# Designing a minibinder for Salinimonas TonB

The target is the energy transducer TonB from Salinimonas.

Target sequence: MMLRKSAAMLTLFTLFPVIAATQYADVLVTPIDNASAVWQRASDNTPKYPVALAREGKRGCAVIRFVVSEEGEASDISVVESVPDVDMGREALKLIRHWEWVTKSNKTATAEDKTLRLDFCMGGSSVAEAHQRCMRQAEYRCSQ

Starting binder: MPMLPGETPDEYFERLFDRYEKLAAERGIKLYWLKAHMLPDGRIELKLLYEARDGTVFIVTIEGHRSQFDRIVQTFEQVLEDFLRQ

Computed backbone of the complex, before any changes:
């Protein structure tokens, strides 16, 4: 007398969680000039992350060179570095073109060559975390 | 938001985006896009790009199996409603 082993049909209920994550974006501006600089931005507001970059999830860095005139106007704006592609430099240039400049305290308004690095960072679960990611990114050269 | 009779998922997510884009705009918040992707293993990935009133840019990713469609939508709506309250 053999007991028939019925194959138990194990119905595996797979748990399908719904996962949500929010990522923050940051733009870090790093001057590549010394403390004796003449011109500073009129406002230190964090630049808006360019929508064209955010749309594609693009991050990276750019180095932009320009001249601030005796009248406080930015001109001769050129892209020195653009990583990973030309889009970073193009968007960084668009941001800088709209900035207003004022002299630092006790400085005479004279023409000044300026070089700025912009870092475009995404990630982290808070503004502070995204900023820390940008600061870590800025520790590396903005170069291919 | 309930799906309409005969509506495709793509049509639904477009209408969902339009609804919340309007609500967000009333509060000075810009919704830039919502992308819905069907993944090879039957999962749905929603990505939303938006800008808060202070100019901070956010990316929200919501992912779940298509058998959990109502929960995916509910999660999307809850995340946005929580954001709109801020």

Every structure and outcome here comes from computational prediction, with no binding measured.

## The binder's strands and loops

What does V57F/Q68K do? The starting binder has no reliable placement on TonB, so neither its Val57 nor its Gln68 has assignable contacts.

Result: The prediction is essentially unchanged. The mutant also lacks a reliable placement, and the start remains the running best.

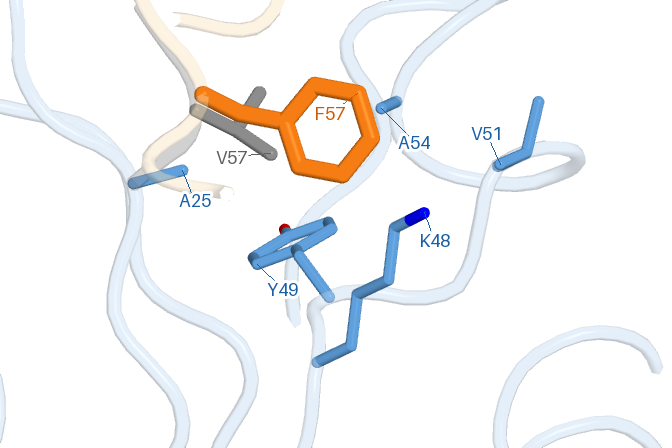
V57F with target Ala25, Lys48, Tyr49, Val51 and Ala54 (old side chain gray, new orange, target blue). The close-ups each come from a single predicted structure, whose polar contacts are dashed; the text goes by what most predictions agree on, which may be fewer bonds.

What about Y32H/E63K, in the binder's first and third strands?

Result: The modelled interface improves, and both mutations are kept. The binder now has a defined position, with His32 against target Val51 and Lys63 forming a backbone hydrogen bond with target Ile19. Either mutation could be responsible.

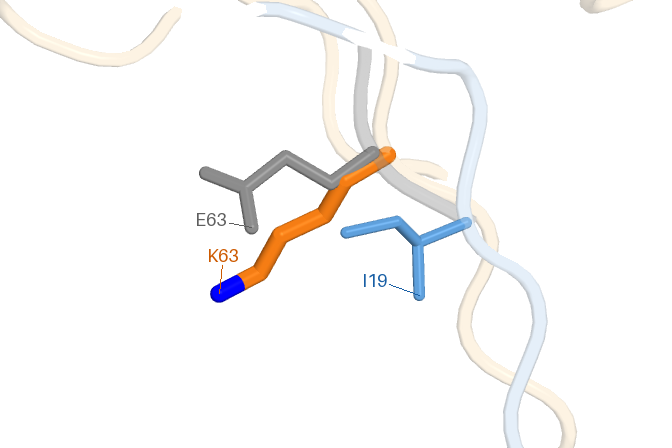
E63K with target Ile19.

How does E51D fare? Binder Glu51, in the second strand, forms a salt bridge with target Lys48.

Result: Predicted affinity decreases, and the placement becomes uncertain. Aspartate keeps the charge but is one carbon shorter, so reach probably matters.

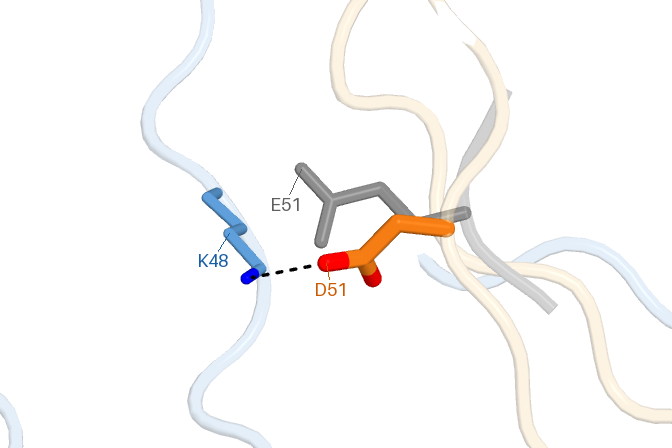
E51D with target Lys48.

What follows from D41Y/L49H? Binder Asp41, in a loop, has no consistent partner, while Leu49 rests against the target's helical Val51 and Ala54.

Result: The modelled interface deteriorates sharply. No dependable placement remains, plausibly because polar histidine suits this hydrophobic patch poorly, though D41Y may contribute.

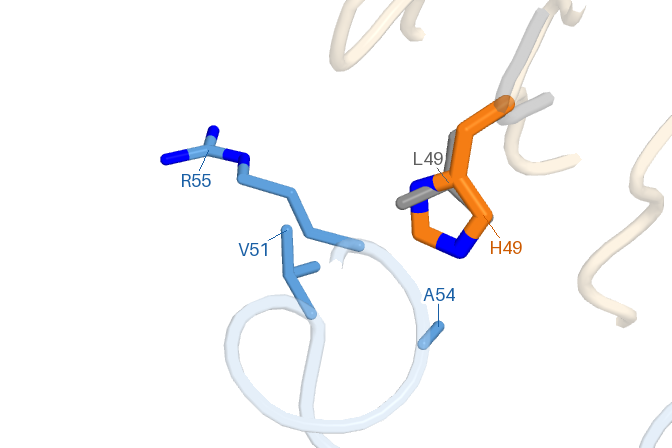
L49H, overlaid on the earlier design's pose, with target Val51, Ala54 and Arg55.

## Along the paired strands

What happens with I59N/Q68W? Binder Ile59 pairs its backbone with target Gln23 and touches Ala54 and Met122; binder Gln68 meets target Phe13.

Result: The mutant is predicted to bind far more weakly and cannot be placed reliably. Lost hydrophobic packing or crowding by tryptophan could explain this.

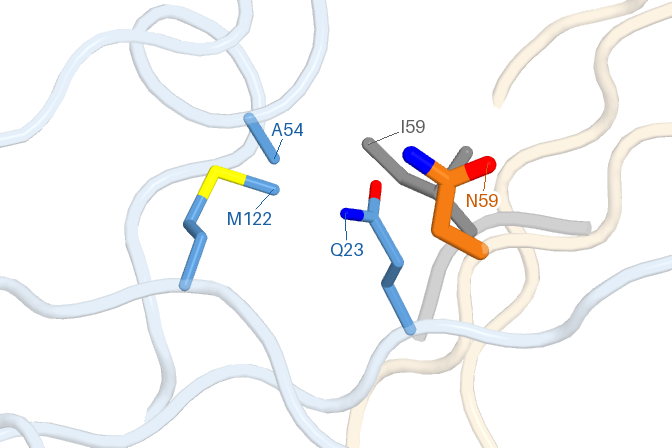
I59N, overlaid on the earlier design's pose, with target Gln23, Ala54 and Met122.

And I59V/V60T? This shortens the same isoleucine and adds a hydroxyl at binder position 60, where valine touches target Thr22.

Result: Predicted affinity increases, giving a new running best. Binder Val59 keeps the backbone bond but loses the packing, Thr60 hydrogen-bonds to target Thr22, and binder Leu49 gains target Arg55. The new bond may help, but its effect is not isolated.

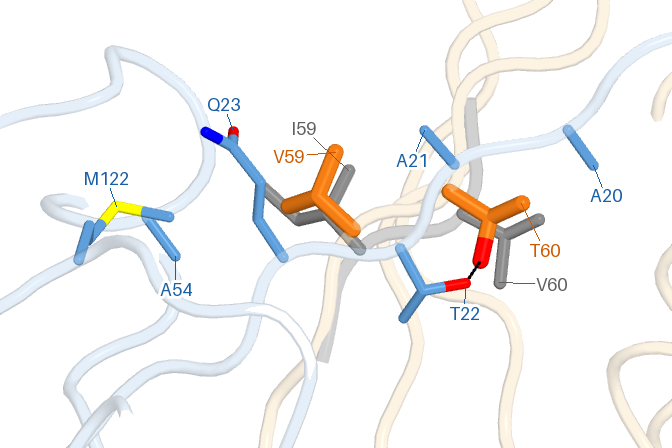
I59V/V60T with target Thr22, Gln23, Ala54 and Met122.

What does I62M change? Binder Ile62 only grazes target Val18, Ile19 and Ala20.

Result: The mutation is predicted to be harmful, although methionine packs against target Ala20. Contacts do not explain this; perhaps the strand prefers a beta-branched residue, whose side chain forks near the backbone and favors an extended shape.

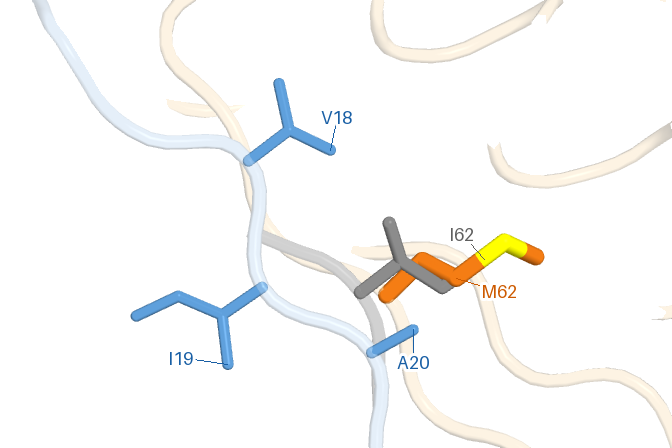
I62M with target Val18, Ile19 and Ala20.

How about H32M/V59Y? Binder His32 touches target Val51, and binder Val59 pairs with target Gln23.

Result: Predicted affinity decreases steeply. Both contacts persist, and tyrosine adds packing against target Ala54 and Met122, so the cause is unclear. The ring may be too bulky, or histidine may be missed.

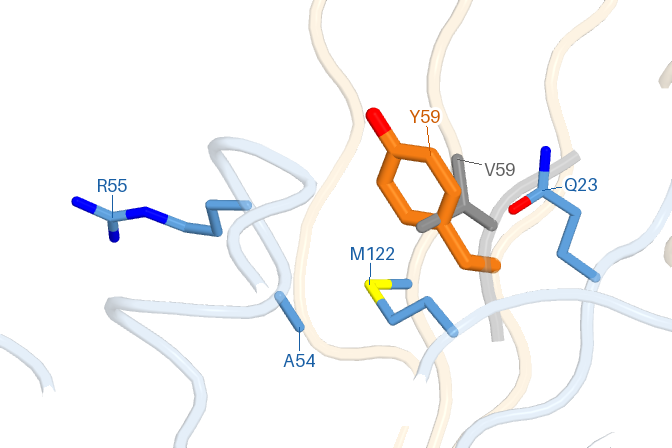
V59Y with target Gln23, Ala54, Arg55 and Met122.

What comes of V57I/Q68V? Binder Val57 pairs with target Ala25 and packs against it and Tyr49; binder Gln68 skims target Leu15, Phe16 and Val18.

Result: The mutant is predicted to bind more tightly and becomes the running best. Binder Ile57 retains its contacts, while Val68 packs against target Phe16, whose backbone gains a hydrogen bond from binder Arg71. A small hydrophobic loop residue may suit this greasy stretch, though V57I could share the credit.

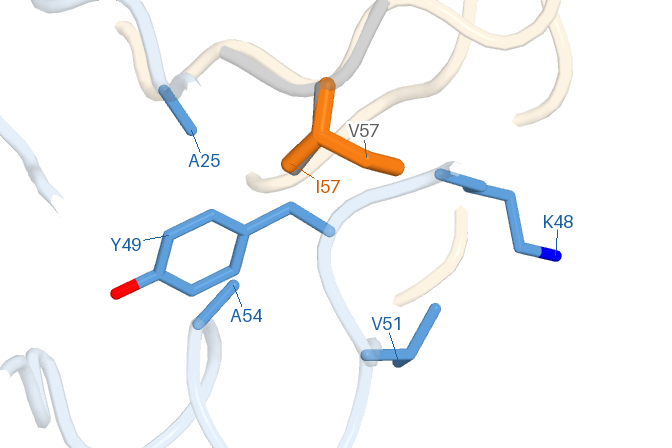
V57I with target Ala25, Lys48 and Tyr49.

Does W33N/T61L matter? Binder Trp33 lies against target Arg55, and binder Thr61 pairs with target Ala21.

Result: The pair is predicted to be harmless, but is not adopted. Both contacts survive, suggesting that neither requires the original side chain.

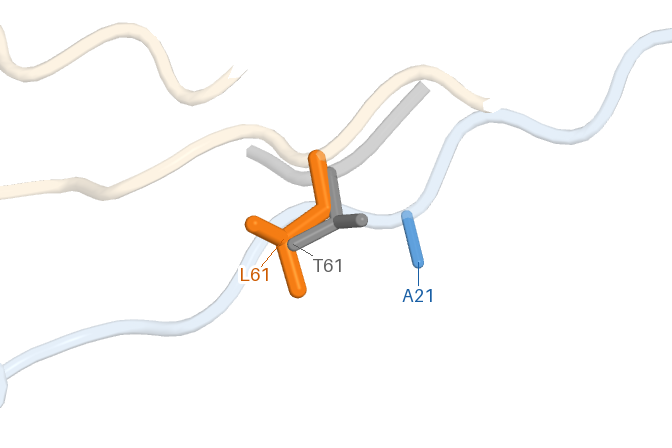
T61L with target Ala21.

What is the effect of F58V? Binder Phe58 spans target Thr22 and Tyr24.

Result: The mutation is predicted to be helpful and is carried forward. Valine keeps only target Tyr24, but binder Leu49, Thr56 and Ile62 gain packing against target Val51, Val127 and Ala20, respectively. The smaller residue probably lets the sheet settle closer.

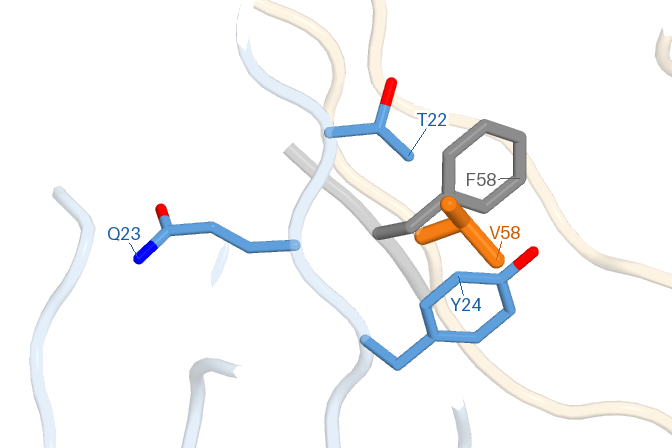
F58V with target Thr22, Gln23 and Tyr24.

## Around the binder's second helix

How does I62V/I72V compare? Binder Ile62 touches target Ala20, and Ile72, in the binder's second helix, touches target Val18.

Result: Predicted affinity holds steady, and the running best stands. Both valines keep these contacts, so the extra methyl groups seem dispensable.

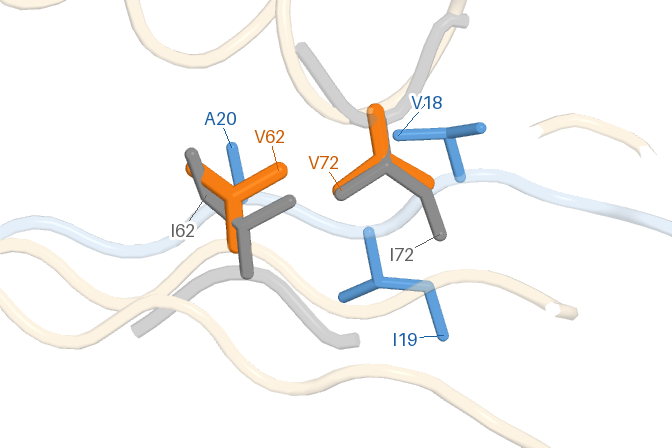
I62V/I72V with target Val18, Ile19 and Ala20.

What about S67T? Ser67, in a binder loop, brushes target Phe16.

Result: The modelled interface is about as good, and serine stays. Threonine makes the same glancing contact, probably too peripheral to matter.

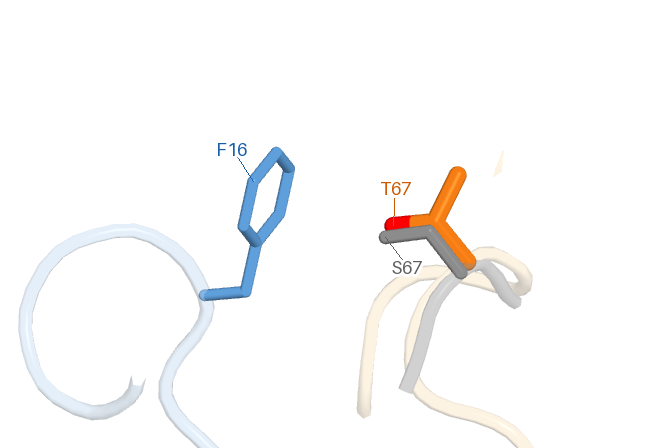
S67T with target Phe16.

What does R71L/T75K do? Binder Arg71 touches target Phe13 and Val18 and bonds to the Phe16 backbone; binder Thr75 also meets target Val18.

Result: Predicted binding is similar, so neither mutation is kept. Binder Leu71 retains only a faint touch on target Val18, while binder Lys75 reaches both Val18 and Ala20 of the target, possibly offsetting the loss.

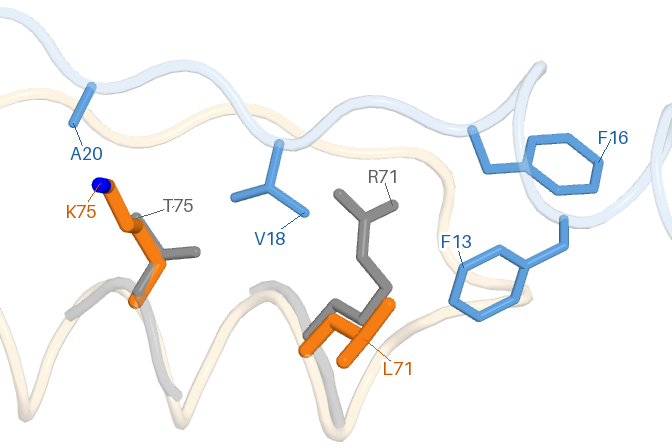
R71L/T75K with target Phe13, Phe16, Val18 and Ala20.

## The sheet edge and its neighbors

What happens with V58F/S67W? Binder Val58 sits against target Tyr24, while binder Ser67 scarcely reaches target Phe16.

Result: The modelled interface deteriorates greatly. Phenylalanine still touches target Tyr24 and tryptophan packs against target Phe16, so contacts offer little explanation. Undoing F58V probably costs something, and tryptophan's bulk may add to it.

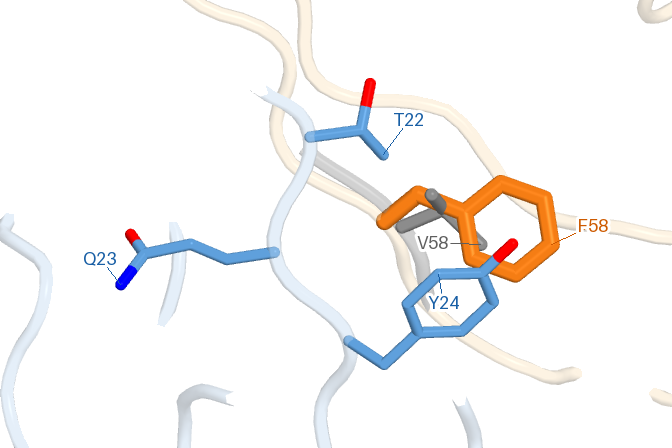
V58F with target Thr22, Gln23 and Tyr24.

How does E51Y/K63V fare? Binder Glu51 makes the salt bridge to target Lys48, and binder Lys63 pairs with target Ile19.

Result: The mutant is predicted to bind much more weakly. Both interactions vanish, as does packing between binder Ile57 and target Lys48. Tyrosine meets target Val51 instead, and valine merely skims target Pro17 and Val18. Either lost polar link could underlie the decline.

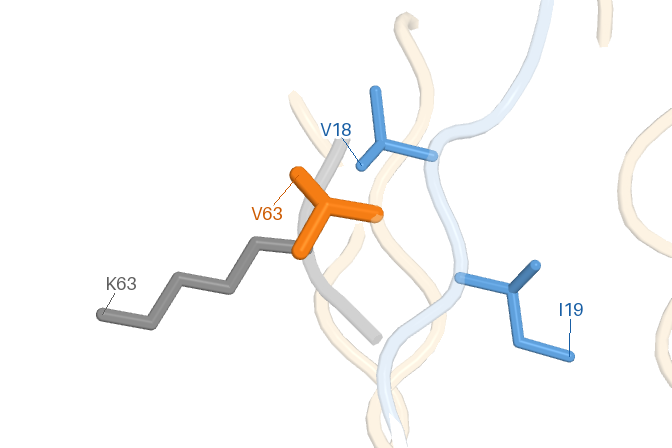
K63V with target Val18 and Ile19.

And T60I/T61Y? Binder Thr60 hydrogen-bonds to target Thr22, and binder Thr61 pairs with target Ala21.

Result: Predicted affinity hardly moves, and the running best is retained. Isoleucine loses the hydrogen bond, while tyrosine keeps the backbone pairing and adds target Gln23. Binder Thr56 gains target Tyr24, and binder Val58 and Phe83 gain target Thr22, so packing may compensate.

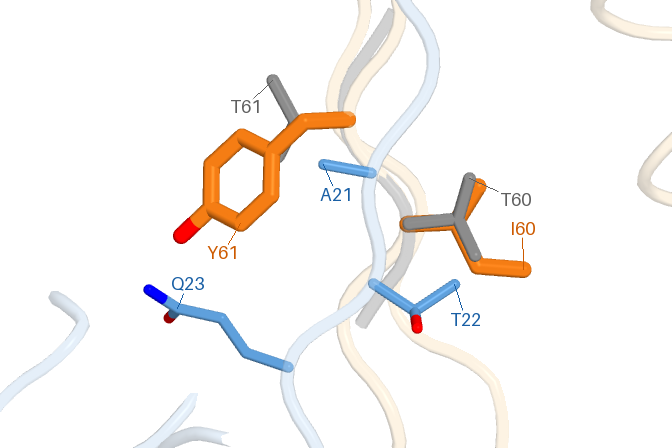
T60I/T61Y with target Ala21, Thr22 and Gln23.

## The whole interface

The overall best design carries Y32H/V57I/F58V/I59V/V60T/E63K/Q68V. Its interface is modelled with confidence, and it is predicted to bind far more tightly than the start.

Final binder: MPMLPGETPDEYFERLFDRYEKLAAERGIKLHWLKAHMLPDGRIELKLLYEARDGTIVVTTIKGHRSVFDRIVQTFEQVLEDFLRQ

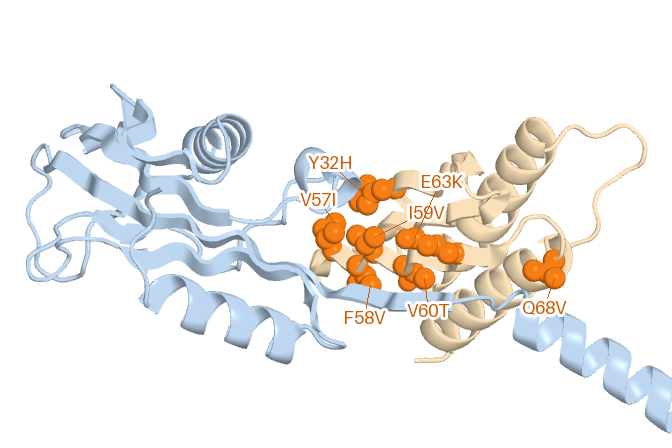
The final complex, with the target pale blue, the binder pale orange and mutated side chains as orange spheres.

The predictions favor a binder that pairs strand to strand with TonB, joining the backbones of binder positions 57, 59, 61 and 63 to target Ala25, Gln23, Ala21 and Ile19. Compact, beta-branched side chains suit much of this binder strand: isoleucine at 57, valine at 58 and 59, threonine at 60, and isoleucine or valine at 62. Position 61 accepts larger residues, and the hydrogen bond at 60 appears replaceable.

Beside the strand, the models favor binder Glu51 reaching target Lys48, and binder Leu49 against target Val51, Ala54 and Arg55. Binder His32 and Lys63 are supported as a pair. At the target's hydrophobic stretch, binder Val68 covers Leu12 and Phe16, while an aliphatic residue at binder position 72 meets target Val18.

The predictions argue against aspartate at binder position 51, phenylalanine at 58 and methionine at 62. Histidine at 49, tyrosine at 51, asparagine or tyrosine at 59, valine at 63 and tryptophan at 67 or 68 also look risky, though that evidence comes only from double mutants.